# Designing a nanobody against an SseB-like protein

The target was a type III secretion system (T3SS) SseB-like protein from Lentzea.

Target sequence: MHDENEAVAHARRYREGGGNPEAFLRAFRESTVYLQRIDPLSLPVVSIEGLNWLAAFSSPERLQEHLAARGESTEAHYLAVTGERLLDHYLPALPRNTGVVFDNGAEHMMSLPPVRGIVADELAVDA

Starting nanobody, numbered sequentially along the chain: EVQLVESGGGLVQAGGSLRLFCAASGFSVSTNNMAWLRQAPGKRREWVALISFFGNPAYADSVKDRFTISRDNAKNTVSLQMNSLKPEDTAIYFCARLLMGDNNLWGQGTQVTVSS

Predicted starting complex, target first:
């Protein structure tokens, strides 16, 4: 399978100083991302420094690597959704001020804080 | 090697203004989400203002309309303009590159003291 995840490609380009943040966000929204699911009704949100974060991964393999690096069980269920559905559908159901971290632990990691232009305006920390 | 160096802290009377600066090296502020956090005596460190890699700012409720975060991509700096300062703004202020978990990078901080 030819897997040239455009979100990953744009994230790498951006981190190297040659990227376009609008292009990354568009590619992220169109891509499939993988989320750890703790149980059927909840997603693992981490509170750090007064902001909430949800890790989203470009592949199940990246998710497994993240869990293994943290010493966590690999028996986790995952949810596969588009970045668009994550930002527009799932975030509204999570605690306020929740952002997304794309591919946590990878060199191309990108944080998507809960601000205007990234999340829906009503979800932004200063809405 | 990546570094953040904060400056501009000091003593100021309530109602006054102060501008903090953060010089970044080893990475570009334009390609990162940058933030100011503060730690008041006896309290946990909390975020105060952030500027996304798009350049969109956001503020904690306690400082909204009083503080302004901005960045200068050419000088690779981030600044925090603090107006209408209150004694409750007294804290050590840290500039940070926002990463999840233990990977946040910040400097030594700069002290801001607001006297009544």
């Amino acid at each position: 399978m030819h897997d040239e995840n455009e979100a990953v490609a744009h994230a790498r380009r951006y981190r190297e100083g040659g990227g376009n943040p609008e292009a990354f966000l568009r590619a992220f929204r169109e891509s499939t991302v993988y989320l750890q699911r703790i149980d059927p009704l909840s997603l693992p949100v981490v509170s750090i420094e007064g902001l909430n974060w949800l890790a989203a991964f470009s592949s199940p393999e990246r998710l497994q690597e993240h869990l293994a690096a943290r010493g966590e069980s690999t028996e986790a269920h995952y949810l596969a959704v588009t970045g668009e559905r994550l930002l527009d559908h799932y975030l509204p159901a999570l605690p306020r001020n929740t952002g997304v971290v794309f591919d946590n632990g990878a060199e191309h990691m990108m944080s998507l804080p809960p601000v205007r232009g990234i999340v829906a305006d009503e979800l932004a920390v200063d809405a | 090697e990546v570094q953040l160096v904060e400056s501009g802290g000091g003593l100021v009377q309530a109602g006054g203004s102060l501008r903090l600066f953060c010089a970044a090296s080893g990475f570009s502020v334009s390609t990162n989400n940058m933030a100011w956090l503060r730690q008041a005596p006896g309290k946990r460190r909390e975020w105060v203002a952030l500027i996304s890699f798009f350049g969109n700012p956001a503020y904690a409720d306690s400082v909204k309309d009083r503080f302004t975060i901005s960045r200068d991509n050419a000088k690779n700096t981030v600044s925090l303009q603090m107006n209408s300062l209150k004694p409750e703004d007294t804290a050590i202020y840290f500039c940070a590159r926002l990463l999840m978990g233990d990977n946040n990078l910040w400097g030594q901080g700069t002290q801001v003291t607001v006297s009544s």

All structures were computed rather than measured, as was every verdict on whether an edit strengthened, weakened or maintained binding.

## The edge of CDR2

The first step was P57S, in the binder's CDR2, where Pro57 only grazed the target's Asp126. Predicted affinity was essentially unchanged, so the starting design remained the template, the best design so far and the base for the next edit. Ser57 was just as peripheral. Some contacts shifted elsewhere, but neither side chain appeared to offer the target much.

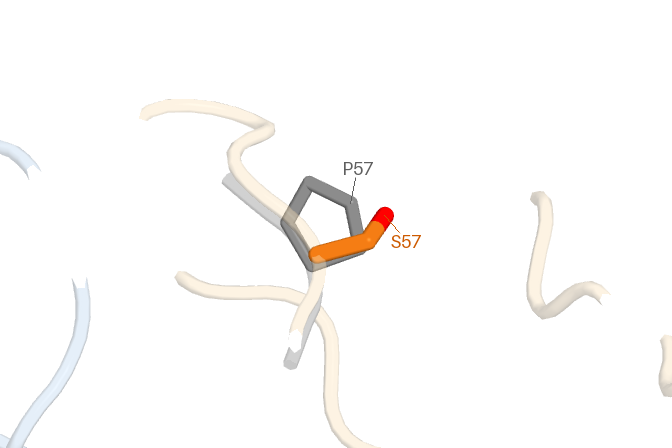
The P57S site, with no target residue near enough to draw; close-ups show the old side chain in gray, the new one in orange and target residues in blue. Dashes in these pictures mark polar contacts in a single prediction; a bond that most other predictions lack is treated as absent in the text.

Next, N56S shortened a binder asparagine that formed a hydrogen bond with the backbone of the target's Arg116. The variant scored level with the template and was not kept. Ser56 hardly reached Arg116, which suggested that the lost bond had been worth little, as is common where water can take a partner's place.

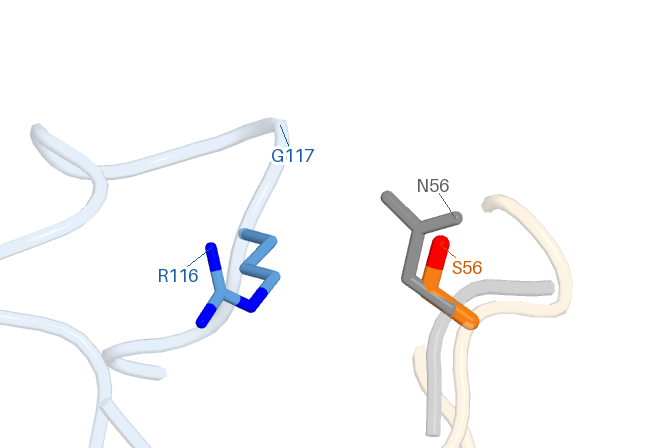
The N56S edit beside the target's Arg116 and Gly117.

## CDR3 and neighboring CDR1

In CDR3, L99H replaced a leucine that rested against the target's Met109. By the model, binding was about as likely as before, and the template stayed. His99 still lay against Met109, perhaps making it an adequate substitute, although the binder's Asn32 lost its hydrogen bond to the target's Arg15.

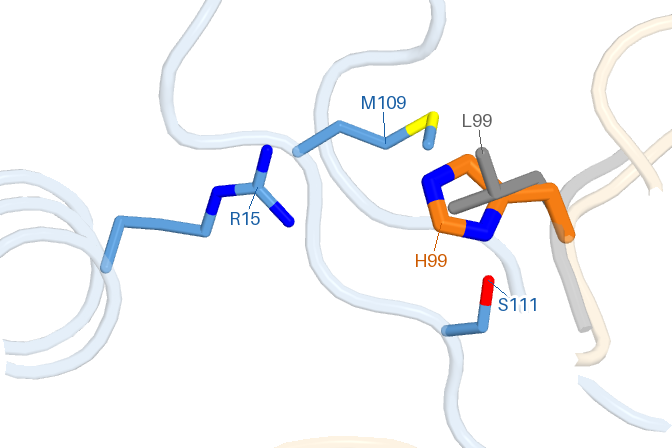
The L99H edit with the target's Arg15, Met109 and Ser111.

One position along, M100F changed a methionine nestled among the target's Val46, Ala55, Val101 and Asn104. Predicted affinity rose sharply, and this design became the template. Phe100 kept Val101 and Asn104 as partners but exchanged the other two for the target's Ile48 and Trp53. A rigid aromatic ring probably filled this largely hydrophobic site better than a flexible chain. Elsewhere, the binder's Asn33 gained a hydrogen bond to the target's Ser111, while hydrogen bonds to the target's Tyr14 and Arg15 disappeared.

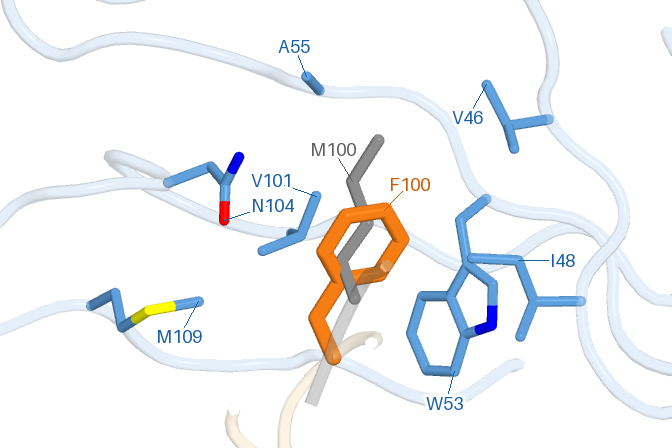
The M100F edit among the target's Val46, Ile48, Trp53, Ala55, Val101 and Asn104.

L99G removed the side chain of the binder's Leu99, whose backbone now formed a hydrogen bond with the target's Ser111. The variant scored far below the template and was discarded. Gly99 made only glancing contact with Ser111, and the binder's Asn33 also lost its new bond to that serine. Glycine allows a backbone many more conformations, so it may have loosened the loop next to the binder's Phe100.

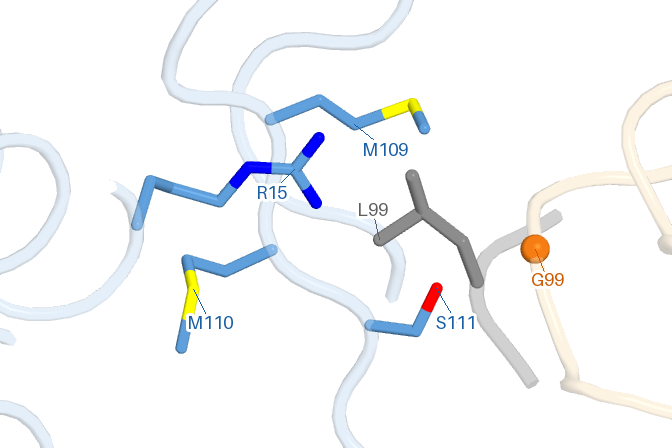
The L99G edit near the target's Arg15, Met109, Met110 and Ser111.

In CDR1, N32Y put an aromatic ring in place of an asparagine that had no consistent contact in this template. The two designs performed alike in silico, and Asn32 was retained. Tyr32 leaned on the target's Arg15, a common pairing in proteins, but extra contact with this arginine apparently added little.

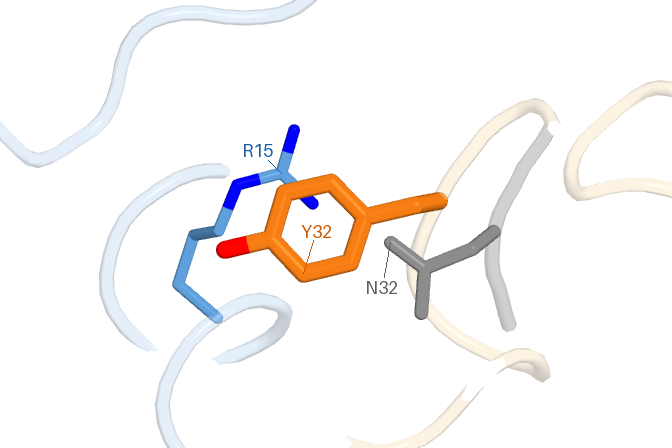
The N32Y edit beside the target's Arg15.

## Around the target's Pro113 and Val115

The next step, S52V, altered a CDR2 serine that lightly brushed the target's Val115 and Ile118. The edit was expected to reduce affinity greatly and was rejected. The model could no longer place the binder reliably, so there were no new contacts to interpret. A branched valine may have crowded the site, or the serine hydroxyl may have helped to shape the loop.

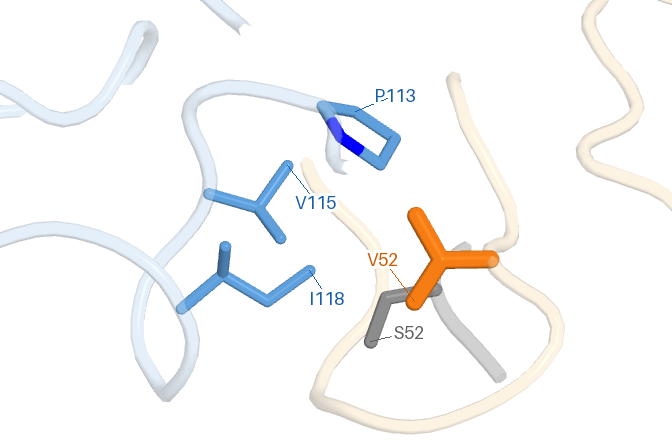
The S52V edit with the target's Pro113, Val115 and Ile118.

L50F enlarged a CDR2 leucine that sat against the target's Pro113 and Val115. Predicted affinity fell steeply, and the template kept Leu50. Here too, no trustworthy arrangement of the complex emerged. Both side chains are hydrophobic, so the likely difficulty was shape, with too little room for a ring where leucine already met the target.

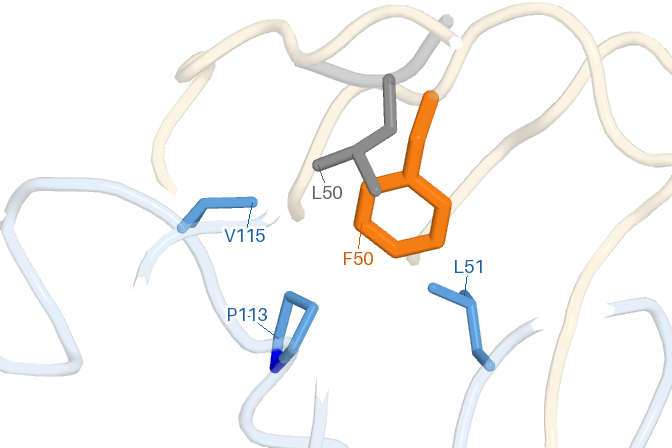
The L50F edit with the target's Leu51, Pro113 and Val115.

L98V shortened a CDR3 leucine that contacted the target's Trp53 and bonded through its backbone to the target's Ser111. This design underperformed the template by a wide margin in silico and was dropped. Val98 preserved both interactions, so its own contacts did not explain the result. However, the binder's Trp47 lost its hydrogen bonds to the backbone of the target's Glu49 and Gly50, and the binder's Asn33 lost a bond to Ser111. The smaller residue may have changed how the whole nanobody was seated.

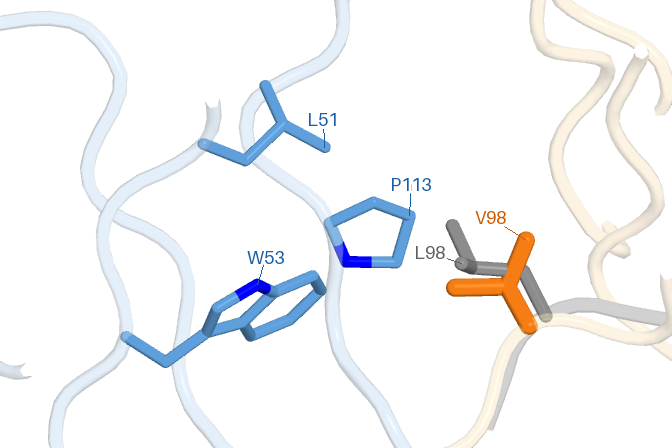
The L98V edit near the target's Leu51, Trp53 and Pro113.

Back in CDR2, A58L added bulk to an alanine whose methyl group touched the target's Val115. By the model, the variant was far less likely to bind, and it was not carried forward. Its placement was too uncertain to read contacts from. Together with the edits at binder positions 50 and 52, this suggested a close fit around Val115 with little space to spare.

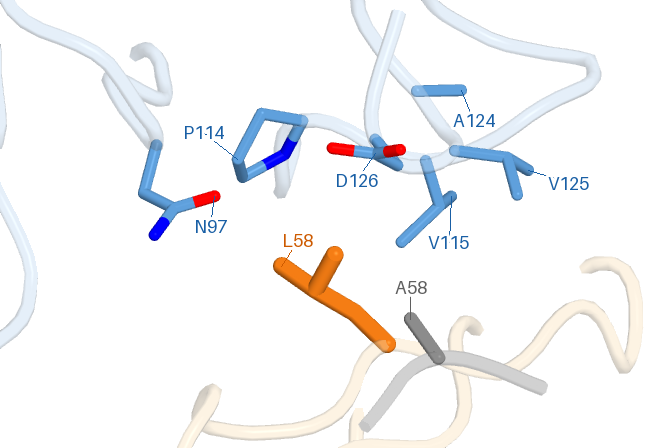
The A58L edit near the target's Pro114, Val115, Val125 and Asp126.

## The hydrophobic side chains of CDR3 and CDR2

L99W brought a large ring system to binder position 99, where the leucine's backbone bonded to the target's Ser111. The variant scored below the template, which stayed as it was. Trp99 lay against the target's Met109, but the backbone bond was gone, as was a bond from the binder's Asn33 to Ser111. Accommodating tryptophan plausibly displaced the loop, at a cost that its own contact did not repay.

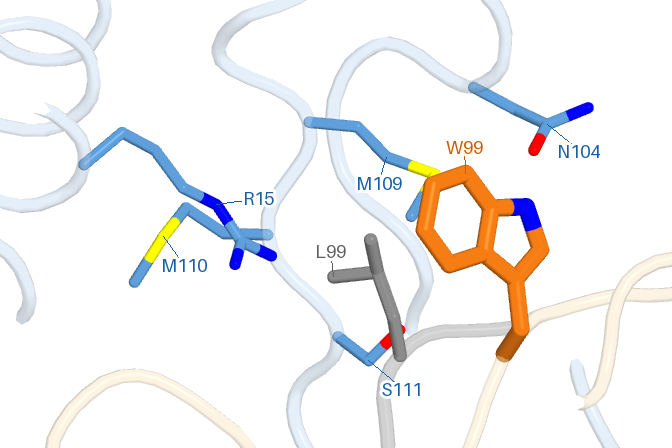
The L99W edit with the target's Arg15, Asn104, Met109 and Ser111.

F100I exchanged the binder's ring, which touched the target's Ile48, Trp53, Val101 and Asn104, for a branched aliphatic chain. Predicted affinity fell, and Phe100 was kept. Ile100 reached only Trp53 and Val101, and the neighboring binder residue Leu99 lost its backbone bond to the target's Ser111. Hydrophobic character alone was apparently insufficient without the size and shape to span the site.

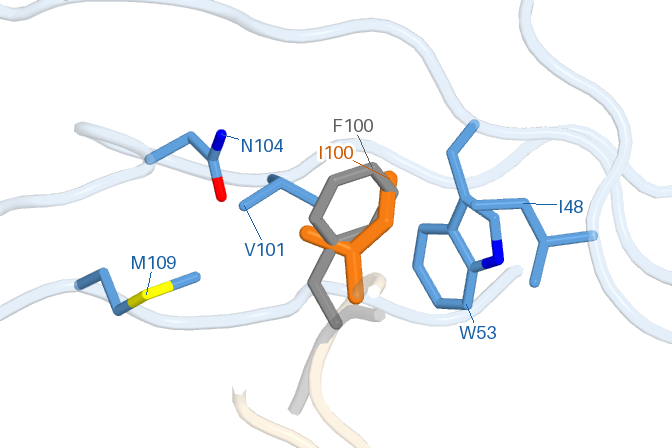
The F100I edit among the target's Ile48, Trp53, Val101 and Asn104.

In CDR2, F53L replaced a phenylalanine that met the target's Pro21, Leu112 and Ile118. The edit was expected to leave affinity about the same and was not adopted. Leu53 kept Pro21 and picked up the target's Tyr14 in place of the other two. This surface seemed able to accept either hydrophobic shape.

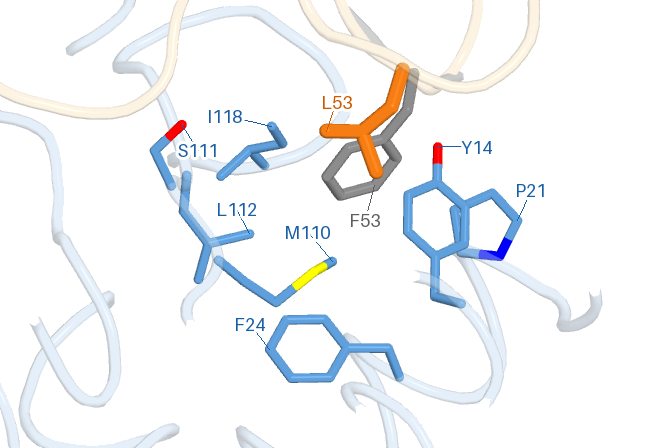
The F53L edit with the target's Tyr14, Pro21, Phe24, Leu112 and Ile118.

F100L placed leucine where the binder's Phe100 engaged the target's Ile48, Trp53, Val101 and Asn104. The design scored far below the template and was set aside. Leu100 held the first three partners but missed Asn104. The binder also lost hydrogen bonds from its Leu99 and Trp47 to the target's Ser111 and Gly50, respectively. Methionine, isoleucine and leucine had thus all trailed phenylalanine, pointing to a preference for the ring, though the contacts did not clearly explain why leucine cost more than isoleucine.

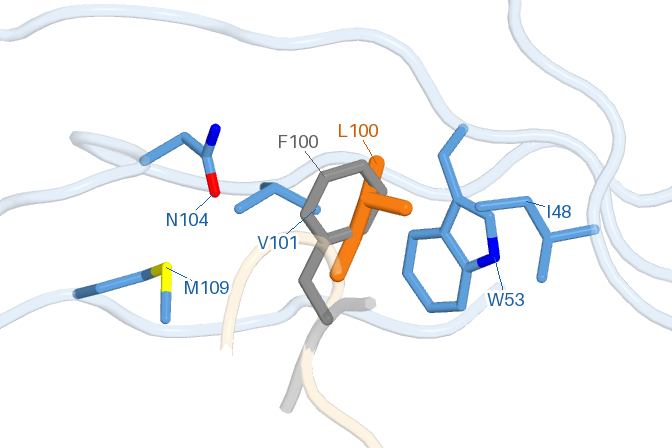
The F100L edit among the target's Ile48, Trp53, Val101 and Asn104.

F54I changed a CDR2 phenylalanine that spread across the target's Pro21, Glu22, Leu25, Gly117 and Ile118. The variant outperformed the template in silico and took its place. Ile54 touched only Gly117 and Ile118, while the binder's Phe53 gained contact with the target's Phe24. The smaller residue may have let its neighbor settle against the target helix, or removed an awkward approach of the ring to the acidic Glu22.

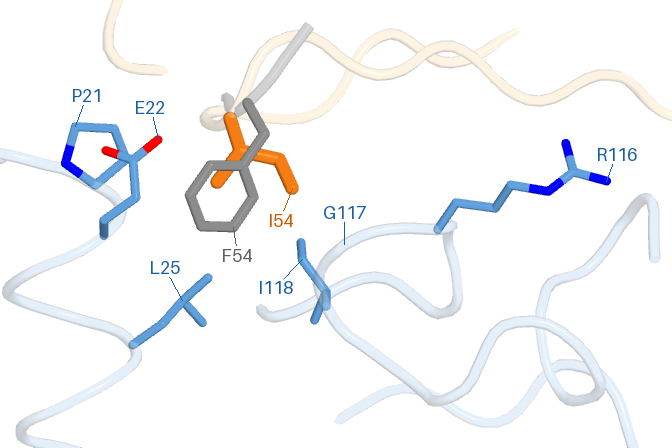
The F54I edit with the target's Pro21, Glu22, Leu25, Gly117 and Ile118.

## Beside the target's Met109 and Ser111

In the template carrying Phe100 and Ile54, L99D put a negative charge where the binder's leucine touched the target's Met109 and made a backbone bond to its Ser111. The edit was expected to reduce affinity and was not kept. Asp99 stayed against Met109 and formed a salt bridge with the target's Arg15, and hydrogen bonds to the target's Tyr14 and Arg15 returned elsewhere. The bond to Ser111 was lost, however. The new polar contacts probably could not offset that loss and the cost of stripping water from a charged group.

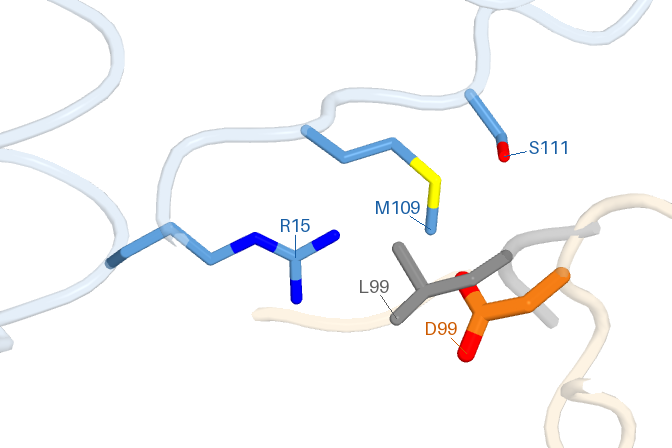
The L99D edit with the target's Arg15, Met109 and Ser111.

L99I swapped the same leucine, with its contacts to the target's Met109 and Ser111, for its isomer. Predicted affinity fell a long way, and Leu99 remained. Ile99 still touched Met109 but lacked the backbone bond to Ser111. Isoleucine branches closer to the main chain and may have disfavored the required loop shape. Glycine, tryptophan and aspartate had lost the same bond, although that shared loss did not explain why the penalties differed in size.

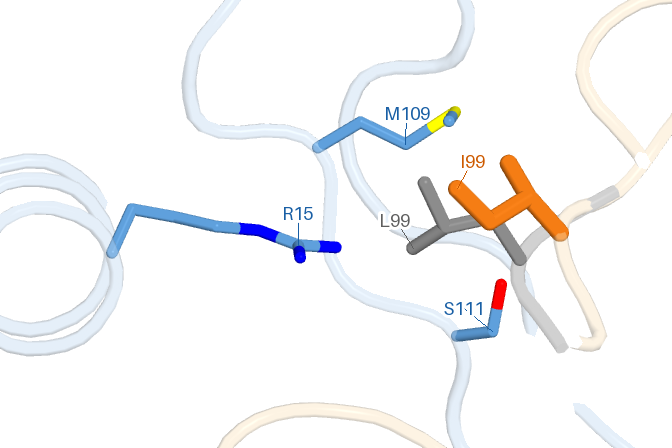
The L99I edit with the target's Arg15, Met109 and Ser111.

## The interface as a whole

The best design combined M100F and F54I. It scored far above the starting nanobody, and its interface was predicted with moderate confidence.

Final sequence: EVQLVESGGGLVQAGGSLRLFCAASGFSVSTNNMAWLRQAPGKRREWVALISFIGNPAYADSVKDRFTISRDNAKNTVSLQMNSLKPEDTAIYFCARLLFGDNNLWGQGTQVTVSS

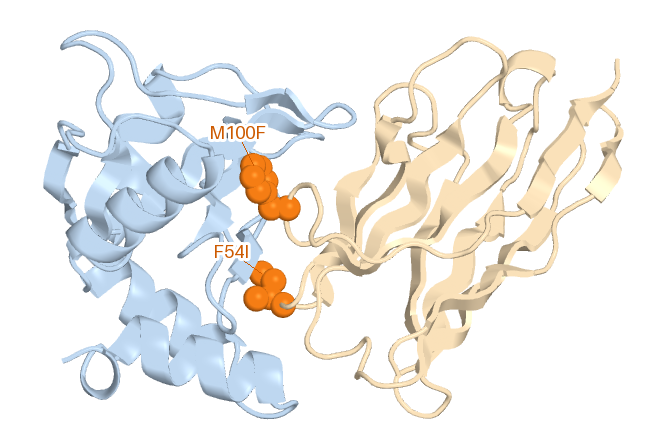
The final complex, with the target in pale blue, the binder in pale orange and the side chains changed by F54I and M100F as orange spheres.

Above all, the predictions favored phenylalanine at binder position 100, spanning the target's Ile48, Trp53, Val101 and Asn104. Beside it they favored leucine at 98, against the target's Trp53, and leucine at 99, touching the target's Met109 with its backbone bonded to Ser111. Histidine was tolerated at 99, but was tried only before Phe100 was introduced.

In CDR2, the predictions favored keeping Leu50, Ser52 and Ala58 around the target's Val115, with isoleucine at 54 and a hydrophobic residue, phenylalanine or leucine, at 53. Unedited binder residues completed the modelled interface: Asn33 bonded to the backbone of the target's Ser111, Arg45 paired with its Glu49, Trp47 held its Glu49 to Leu51 stretch, and Lys64 reached its Asp126. Their individual importance was not tested.

The changes to avoid, by the model, were added bulk at binder positions 50, 52 and 58, valine at 98, an aliphatic chain at 100, and replacements at 99 that gave up the backbone bond. New contacts with the target's Arg15 brought no predicted gain. Overall, the predictions favored well-fitted hydrophobic side chains and preserved backbone hydrogen bonds over simply touching more of the target.